# Designing a minibinder against a protein-S-isoprenylcysteine methyltransferase

An aspartate wedged between an isoleucine and a leucine stands out in a largely hydrophobic helical stretch of our target, a protein-S-isoprenylcysteine methyltransferase from Pseudomonadota.

Target sequence: MRFLETRIPAPFVAIAIAAGMWLLPRAQALPDAIDVLRLATIDLSMNLSAVVALAAFAGFWKARTTINPLKPDRASVLVTHGIYRFTRNPMYLSLLLLLVAYASELGSWVAFAGPAVYVVYITRFQIVPEERILASKFGDEFAQYKRRVRRWI

The binder has 63 residues and two helices.

Starting sequence: MSEEERIKKIKEKLLDNAIFLYKLFKKYYKLVKEKGLSYDDVFIDMLYEVFIYNAKRFLKYLQ

The two are predicted to dock like this:
Amino acid sequence: MRFLETRIPAPFVAIAIAAGMWLLPRAQALPDAIDVLRLATIDLSMNLSAVVALAAFAGFWKARTTINPLKPDRASVLVTHGIYRFTRNPMYLSLLLLLVAYASELGSWVAFAGPAVYVVYITRFQIVPEERILASKFGDEFAQYKRRVRRWI
Amino acid sequence: MSEEERIKKIKEKLLDNAIFLYKLFKKYYKLVKEKGLSYDDVFIDMLYEVFIYNAKRFLKYLQ
């Protein structure tokens, strides 16, 4: 389904999946140990999402502002430092972490289908097309980066 | 617990997280600007602070 590639911004995809998750059953009585783990997962996922998003934005912005003015081809800079050493797609990962937090809030195992659908959709319709563009633009530099760092983590 | 109590607890947790994140981002923005640190060093430290904050909250739940 190539006509869906890069058509829908990832935040809207995440919102749509979250809306579908709202219809899923919510756990009503969990054992205390599982409920504590659920609450810890919610907090950690939300806080990590915020830091990952900030780190991704700051790293991308730093790369843009450190381009040599005598070489004005700043649109061709491949960002591989900071958070990009741990994941090739930190912005998509931050949204995934928000969906994980929501699935944990629902407390039902079936709710984690939402994050799973998000990963599959974004990989097929956002990440893969973006990788084609990056490969054509950066060649061997991108190929070496792909060998070091995973799509997600 | 009632749905109203659950929503109230969620709102309180979100406020606590927002205050923590605000202070964390403010601290590391100042460090980067004033001390000449790189984002490569700061981001890892920020992640560890998130883990420590959440570990402390987790331990409070166990008590």

All structures and changes in binding here come from computation, not experiment. Each round tests substitutions in the baseline, the best design so far. The starting design has no reliably modelled position on the target.

## Round 1: p.Arg57Asn

The substitution p.Arg57Asn is predicted to be helpful. The binder now settles into a definite pose, with Asn57 on helix 2 just brushing target Asp43. So faint a contact hardly explains the gain, and removing the long, charged arginine may matter more. Asn57 joins the baseline.

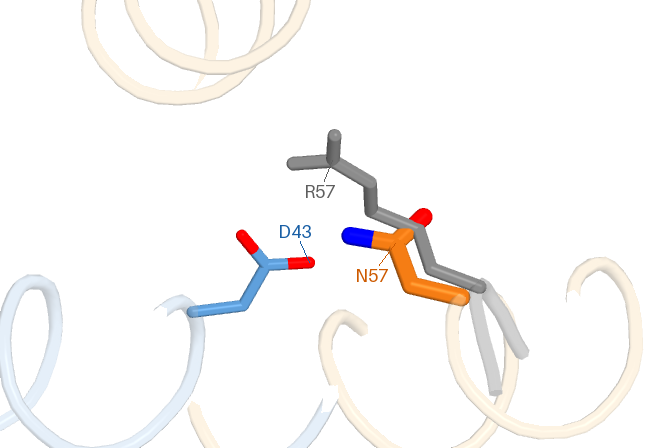
The p.Arg57Asn substitution near target Asp43, with the old side chain gray, the new one orange and target residues blue. In every panel, a dashed line is a polar contact in that particular model; the text counts only contacts that most of the models share.

## Round 2: p.Phe51Tyr

With p.Phe51Tyr comes a large predicted loss. Phe51, on helix 2, rests against target Leu44 and Leu48, whereas the tyrosine variant cannot be placed reliably. A hydroxyl probably finds no hydrogen-bond partner among these leucines. Phe51 stays.

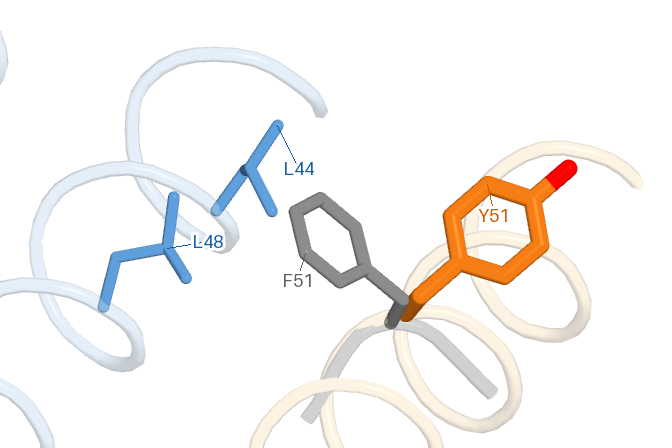
The p.Phe51Tyr substitution beside target Leu44 and Leu48.

## Round 3: p.Tyr28Phe

For p.Tyr28Phe, the result is a predicted gain. Tyr28, on helix 1, has no lasting target contact, but phenylalanine lies against target Leu54 and Ala58. Shedding the hydroxyl plausibly suits this nonpolar patch, even though binder Lys13 and Asn17 let go of target Asp43, and binder Leu14 of target Met46. Phe28 is carried forward.

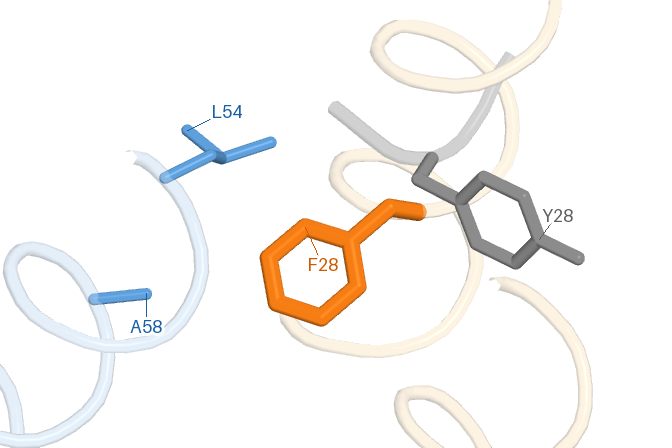
The p.Tyr28Phe substitution with target Leu54 and Ala58.

## Round 4: p.Asn54His

The substitution p.Asn54His is predicted to be very harmful. Asn54, on helix 2, hydrogen-bonds to target Asn47 and the backbone of target Leu44. Histidine bonds to the backbone of target Ala40 instead and presses against target Asp43 and Leu44. Although binder Lys13 and Asn17 regain target Asp43, the ring may fit less well than the compact amide. Asn54 remains.

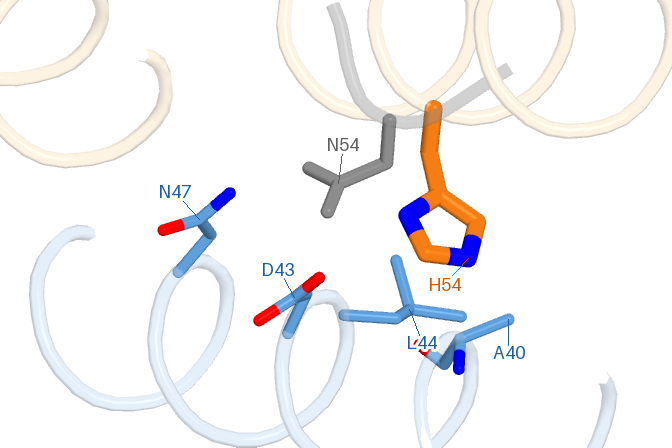
The p.Asn54His substitution among target Ala40, Asp43, Leu44 and Asn47.

## Round 5: p.Tyr39Thr

Introducing p.Tyr39Thr is predicted to be harmless. Tyr39, on helix 2, covers target Ala58 and Gly59, while threonine only grazes target Lys62, His81 and Gly82. The ring's packing seems dispensable, but with nothing gained the baseline keeps tyrosine.

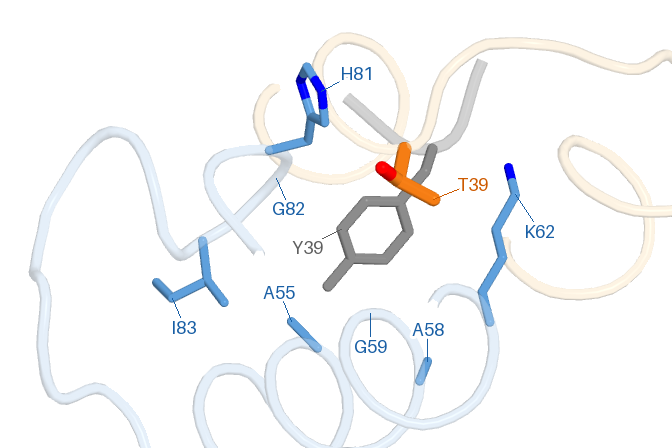
The p.Tyr39Thr substitution near target Ala58, Gly59, Lys62, His81 and Gly82.

## Round 6: p.Tyr53Gln

A predicted gain follows p.Tyr53Gln. On helix 2, Tyr53 scarcely reaches target Asn47, and glutamine makes no persistent contact, so the benefit is probably indirect. Binder Lys13 now meets target Ile42, binder Asp40 hydrogen-bonds to the backbone of target Ile83, and binder Asn54 trades its bond with target Asn47 for one with the backbone of target Ala40. Gln53 enters the baseline.

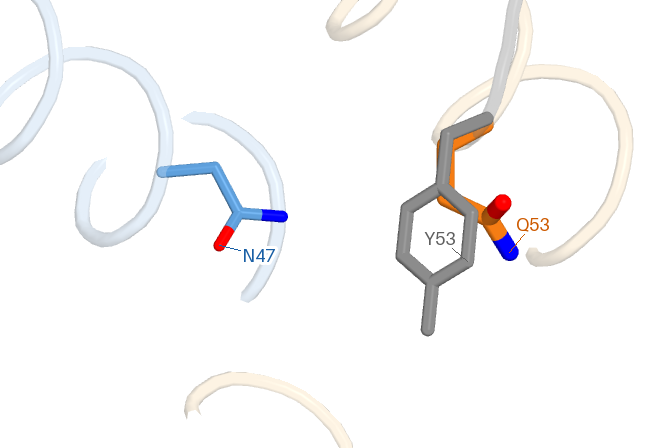
The p.Tyr53Gln substitution near target Asn47.

## Round 7: p.Asp40Phe

The substitution p.Asp40Phe brings a large predicted loss. Asp40, on helix 2, nestles against target Gly59 and Gly82 while bonding to the backbone of target Ile83. With phenylalanine, no dependable pose emerges. The ring cannot make that hydrogen bond and is probably too bulky for the niche. Asp40 is retained.

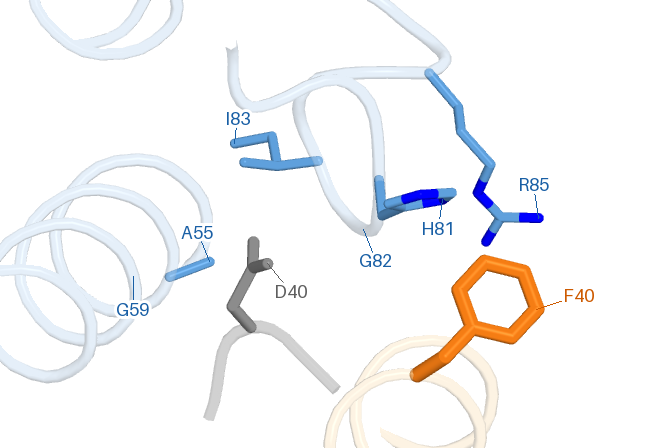
The p.Asp40Phe variant laid onto the earlier pose, near target Gly59, Gly82 and Ile83.

## Round 8: p.Arg6Gln and p.Phe25Tyr

Together, p.Arg6Gln and p.Phe25Tyr are predicted to be harmful. Both sit on helix 1. Arg6 forms a salt bridge with target Glu105, despite the like charge of nearby target Arg26, and Phe25 lies on target Ala50, Val51 and Leu54. Neither replacement holds a contact, and binder Lys13 stops packing against target Leu39. The lost charge, the added hydroxyl or both could be responsible. Neither is kept.

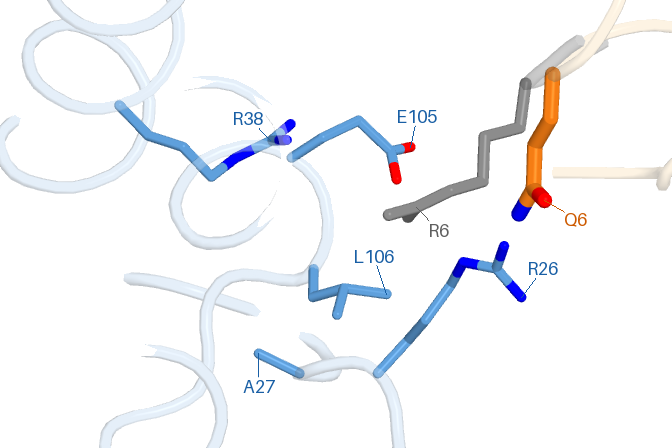
The p.Arg6Gln substitution near target Arg26 and Glu105.

## Round 9: p.Arg6Asn and p.Leu21Ser

Combining p.Arg6Asn and p.Leu21Ser gives a large predicted loss. The variant's placement becomes uncertain. Asparagine cannot reproduce the salt bridge to target Glu105, and serine is too small to mimic helix 1's Leu21 against target Asn47 and Ala50. We cannot divide the blame, and the baseline stands.

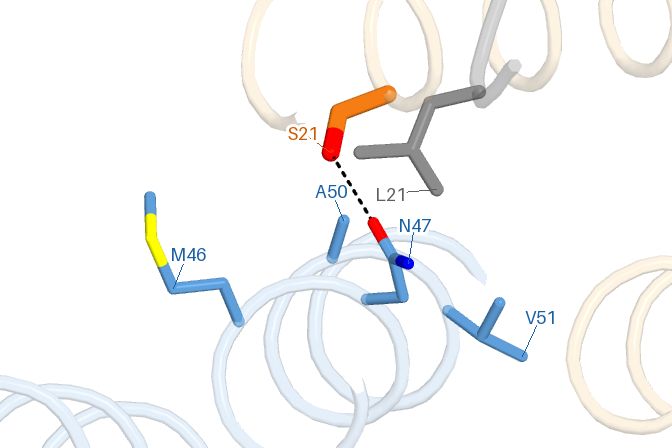
The p.Leu21Ser substitution beside target Asn47 and Ala50.

## Round 10: p.Val50Ile

The substitution p.Val50Ile is predicted to be harmful. Val50, on helix 2, touches target Asn47 and Leu48; isoleucine touches target Asn47 and Val51. Binder Asn17 and Asn54 gain hydrogen bonds to target Asn47, but binder Asn54 and Tyr61 lose their contacts with target Ala40. One extra carbon may be enough to nudge the helix out of its seat. Val50 stays.

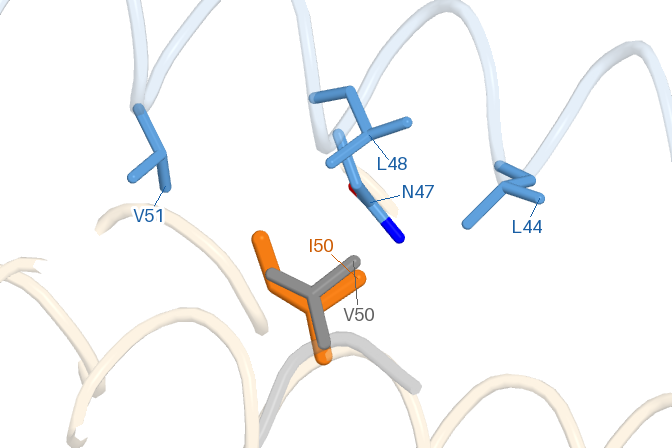
The p.Val50Ile substitution with target Asn47, Leu48 and Val51.

## Round 11: p.Tyr39Glu

For p.Tyr39Glu, the predicted loss is large. In the present baseline Tyr39 leans on target Leu54, whereas glutamate just skims target Lys62. Binder Asp40 exchanges target Gly59 and Ile83 for a salt bridge with target Arg85, and binder Asp41 loses its bridge to target Lys62. Since threonine is tolerated, the trouble may be a third consecutive negative charge. The substitution is dropped.

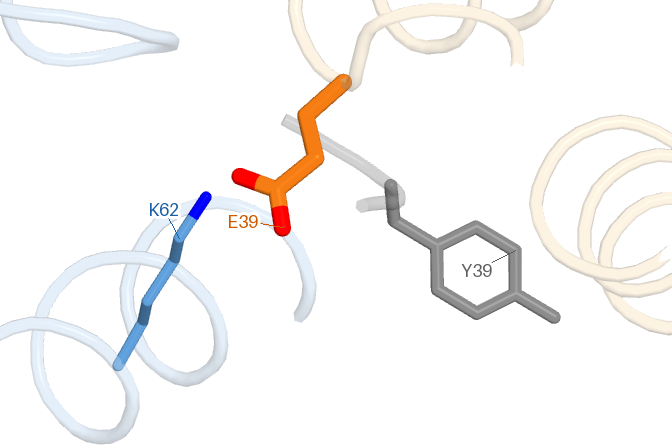
The p.Tyr39Glu substitution near target Lys62, with the old binder laid onto the new pose.

## Round 12: p.Lys13Ala

With p.Lys13Ala we see a predicted loss. Lys13, on helix 1, stretches across target Leu39 and Ile42, bonds to that leucine's backbone and forms a salt bridge with target Asp43. Alanine keeps none of this, and binder Tyr61 also loses target Asp43. The position seems to need a side chain with reach, so lysine is kept.

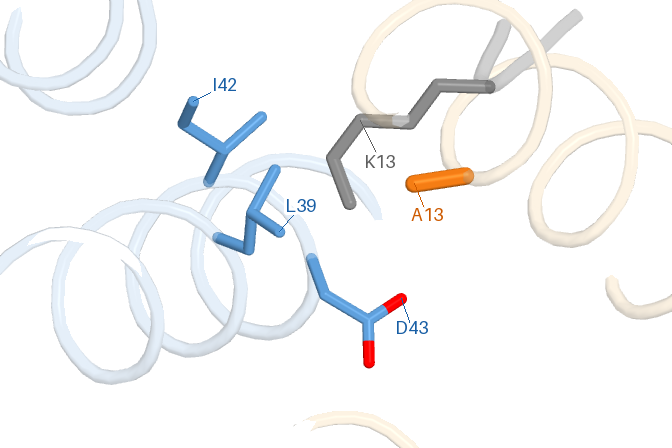
The p.Lys13Ala substitution facing target Leu39, Ile42 and Asp43.

## Round 13: p.Asp41His

The substitution p.Asp41His is predicted to be strongly harmful. Asp41, on helix 2, pairs with target Lys62, but histidine finds no stable partner. Binder Asp40 shifts from target Gly59 toward target Arg85, and distant binder Ile10 leaves target Glu105. Removing the negative charge may therefore disturb the whole pose. Asp41 remains.

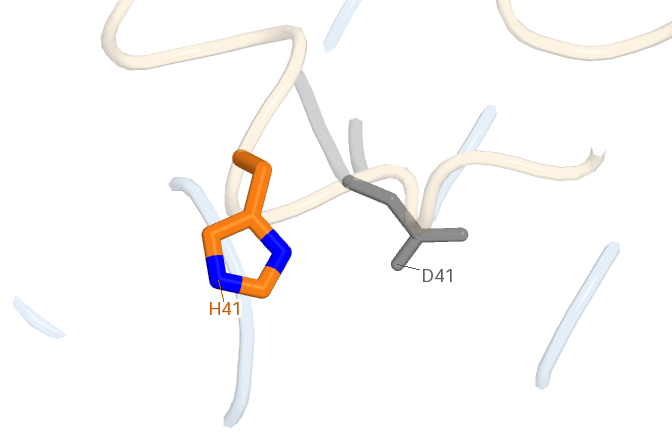
The p.Asp41His substitution, with the old binder laid onto the new pose and no target residue close enough to draw.

## Round 14: p.Tyr39Phe

Making p.Tyr39Phe is predicted to be harmless. Phenylalanine keeps tyrosine's contact with target Leu54 and adds target Ala58. Binder Asp40 and Asp41 lose the same contacts as in round 11, here without evident cost, so those losses alone cannot explain rounds 11 and 13. The baseline retains Tyr39.

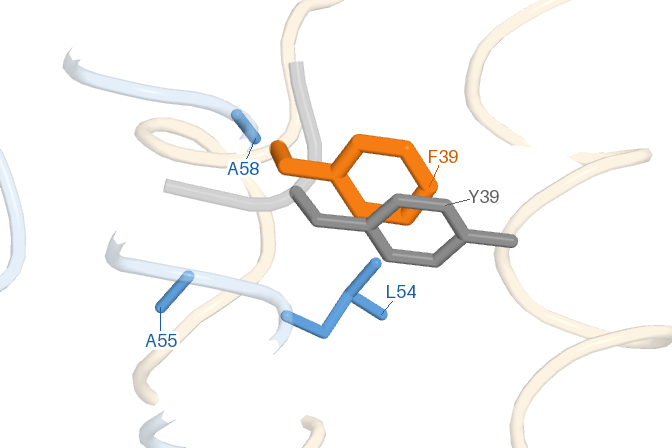
The p.Tyr39Phe substitution with target Leu54 and Ala58.

## Round 15: p.Phe20Gln

A large predicted loss accompanies p.Phe20Gln. Phe20, on helix 1, rests on target Asn47, and the glutamine variant has no trustworthy pose. An amide could in principle bond with asparagine, but the ring's broad surface, or its support of the binder's fold, appears to matter more. Phe20 stays.

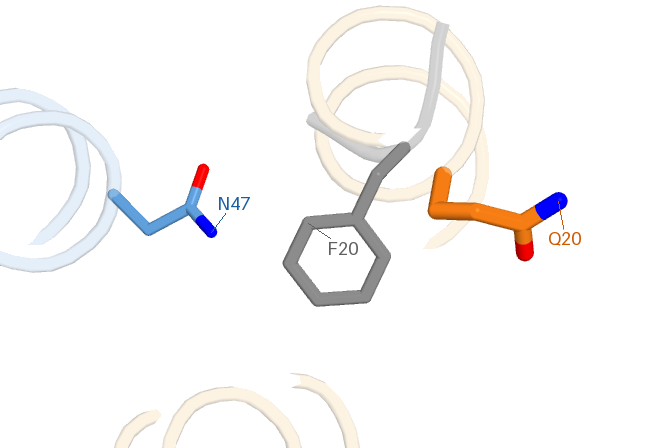
The p.Phe20Gln substitution beside target Asn47.

## Round 16: p.Ile10Arg and p.Phe20Thr

The pair p.Ile10Arg and p.Phe20Thr is predicted to be very harmful. Ile10, on helix 1, lies against target Glu105, with which arginine might form a salt bridge, yet the variant cannot be placed with confidence. Round 15 suggests that losing the Phe20 ring could suffice, leaving arginine's own effect unknown. Both are discarded.

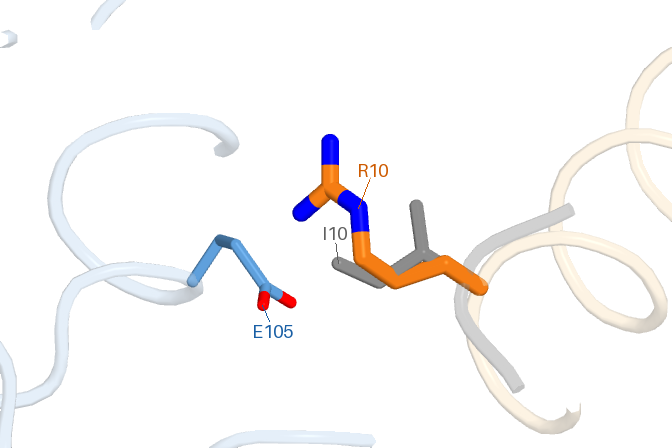
The p.Ile10Arg substitution near target Glu105, with the variant laid onto the earlier pose.

## Round 17: p.Ile10Leu and p.Lys13Met

Together, p.Ile10Leu and p.Lys13Met yield a predicted gain. Leucine preserves the contact with target Glu105. Methionine gives up lysine's salt bridge and hydrogen bond but lies across target Leu39, Ile42 and Asp43, suggesting that length matters more than charge here. Binder Glu3 gains a salt bridge with target Arg26, and binder Arg6 a bond to the backbone of target Ala27, while binder Tyr61 releases target Asp43. Neither substitution can be credited alone, and both are adopted.

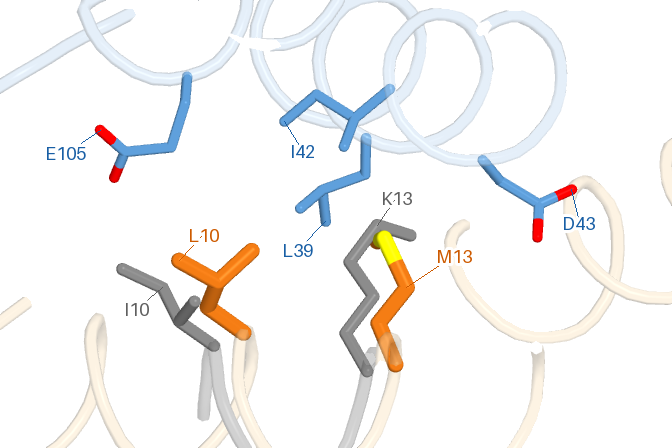
The p.Ile10Leu and p.Lys13Met substitutions with target Leu39, Ile42, Asp43 and Glu105.

## The resulting design

The best design overall carries p.Ile10Leu, p.Lys13Met, p.Tyr28Phe, p.Tyr53Gln and p.Arg57Asn. It is predicted to bind far better than the start, with a confidently modelled interface.

Final sequence: MSEEERIKKLKEMLLDNAIFLYKLFKKFYKLVKEKGLSYDDVFIDMLYEVFIQNAKNFLKYLQ

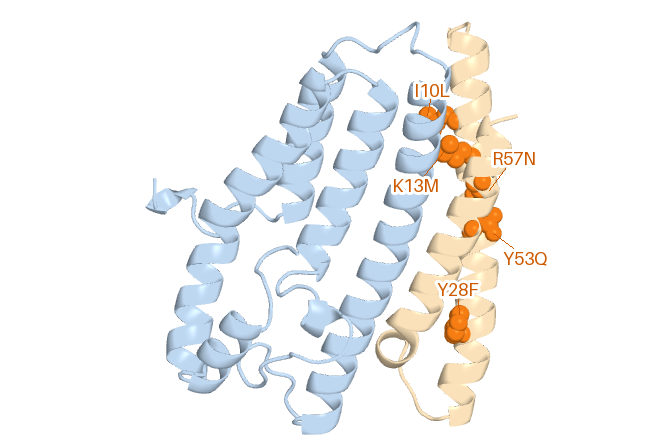
The final complex, with the target pale blue, the binder pale orange and side chains that differ from the start as orange spheres.

## What this target wants

The predictions favor hydrophobic side chains along the target's helical face. Binder Phe51 covers target Leu44 and Leu48, binder Val50, Phe20 and Leu21 surround target Asn47, and binder Phe25 lies on target Ala50, Val51 and Leu54. A long side chain at binder position 13 spans target Leu39 and Ile42. Binder Phe43 and Phe58 add packing, though neither is varied here.

Small polar side chains suit the polar spots. Binder Asn54 and Asn57 hydrogen-bond to target Asp43, and binder Asp40 to the target backbone at Gly82 and Ile83. Salt bridges join binder Asp41 to target Lys62, binder Arg6 to target Glu105, and binder Glu3 to target Arg26. Binder Phe28 and Gln53 are also favored, although neither holds a target contact in the final model.

On the binder, the predictions argue against a hydroxyl on the ring at position 51, extra bulk at 40, 50 or 54, a polar replacement at 20, a short side chain at 13 and loss of the acid at 41. Position 39 accepts tyrosine, phenylalanine or threonine, but glutamate there is best avoided.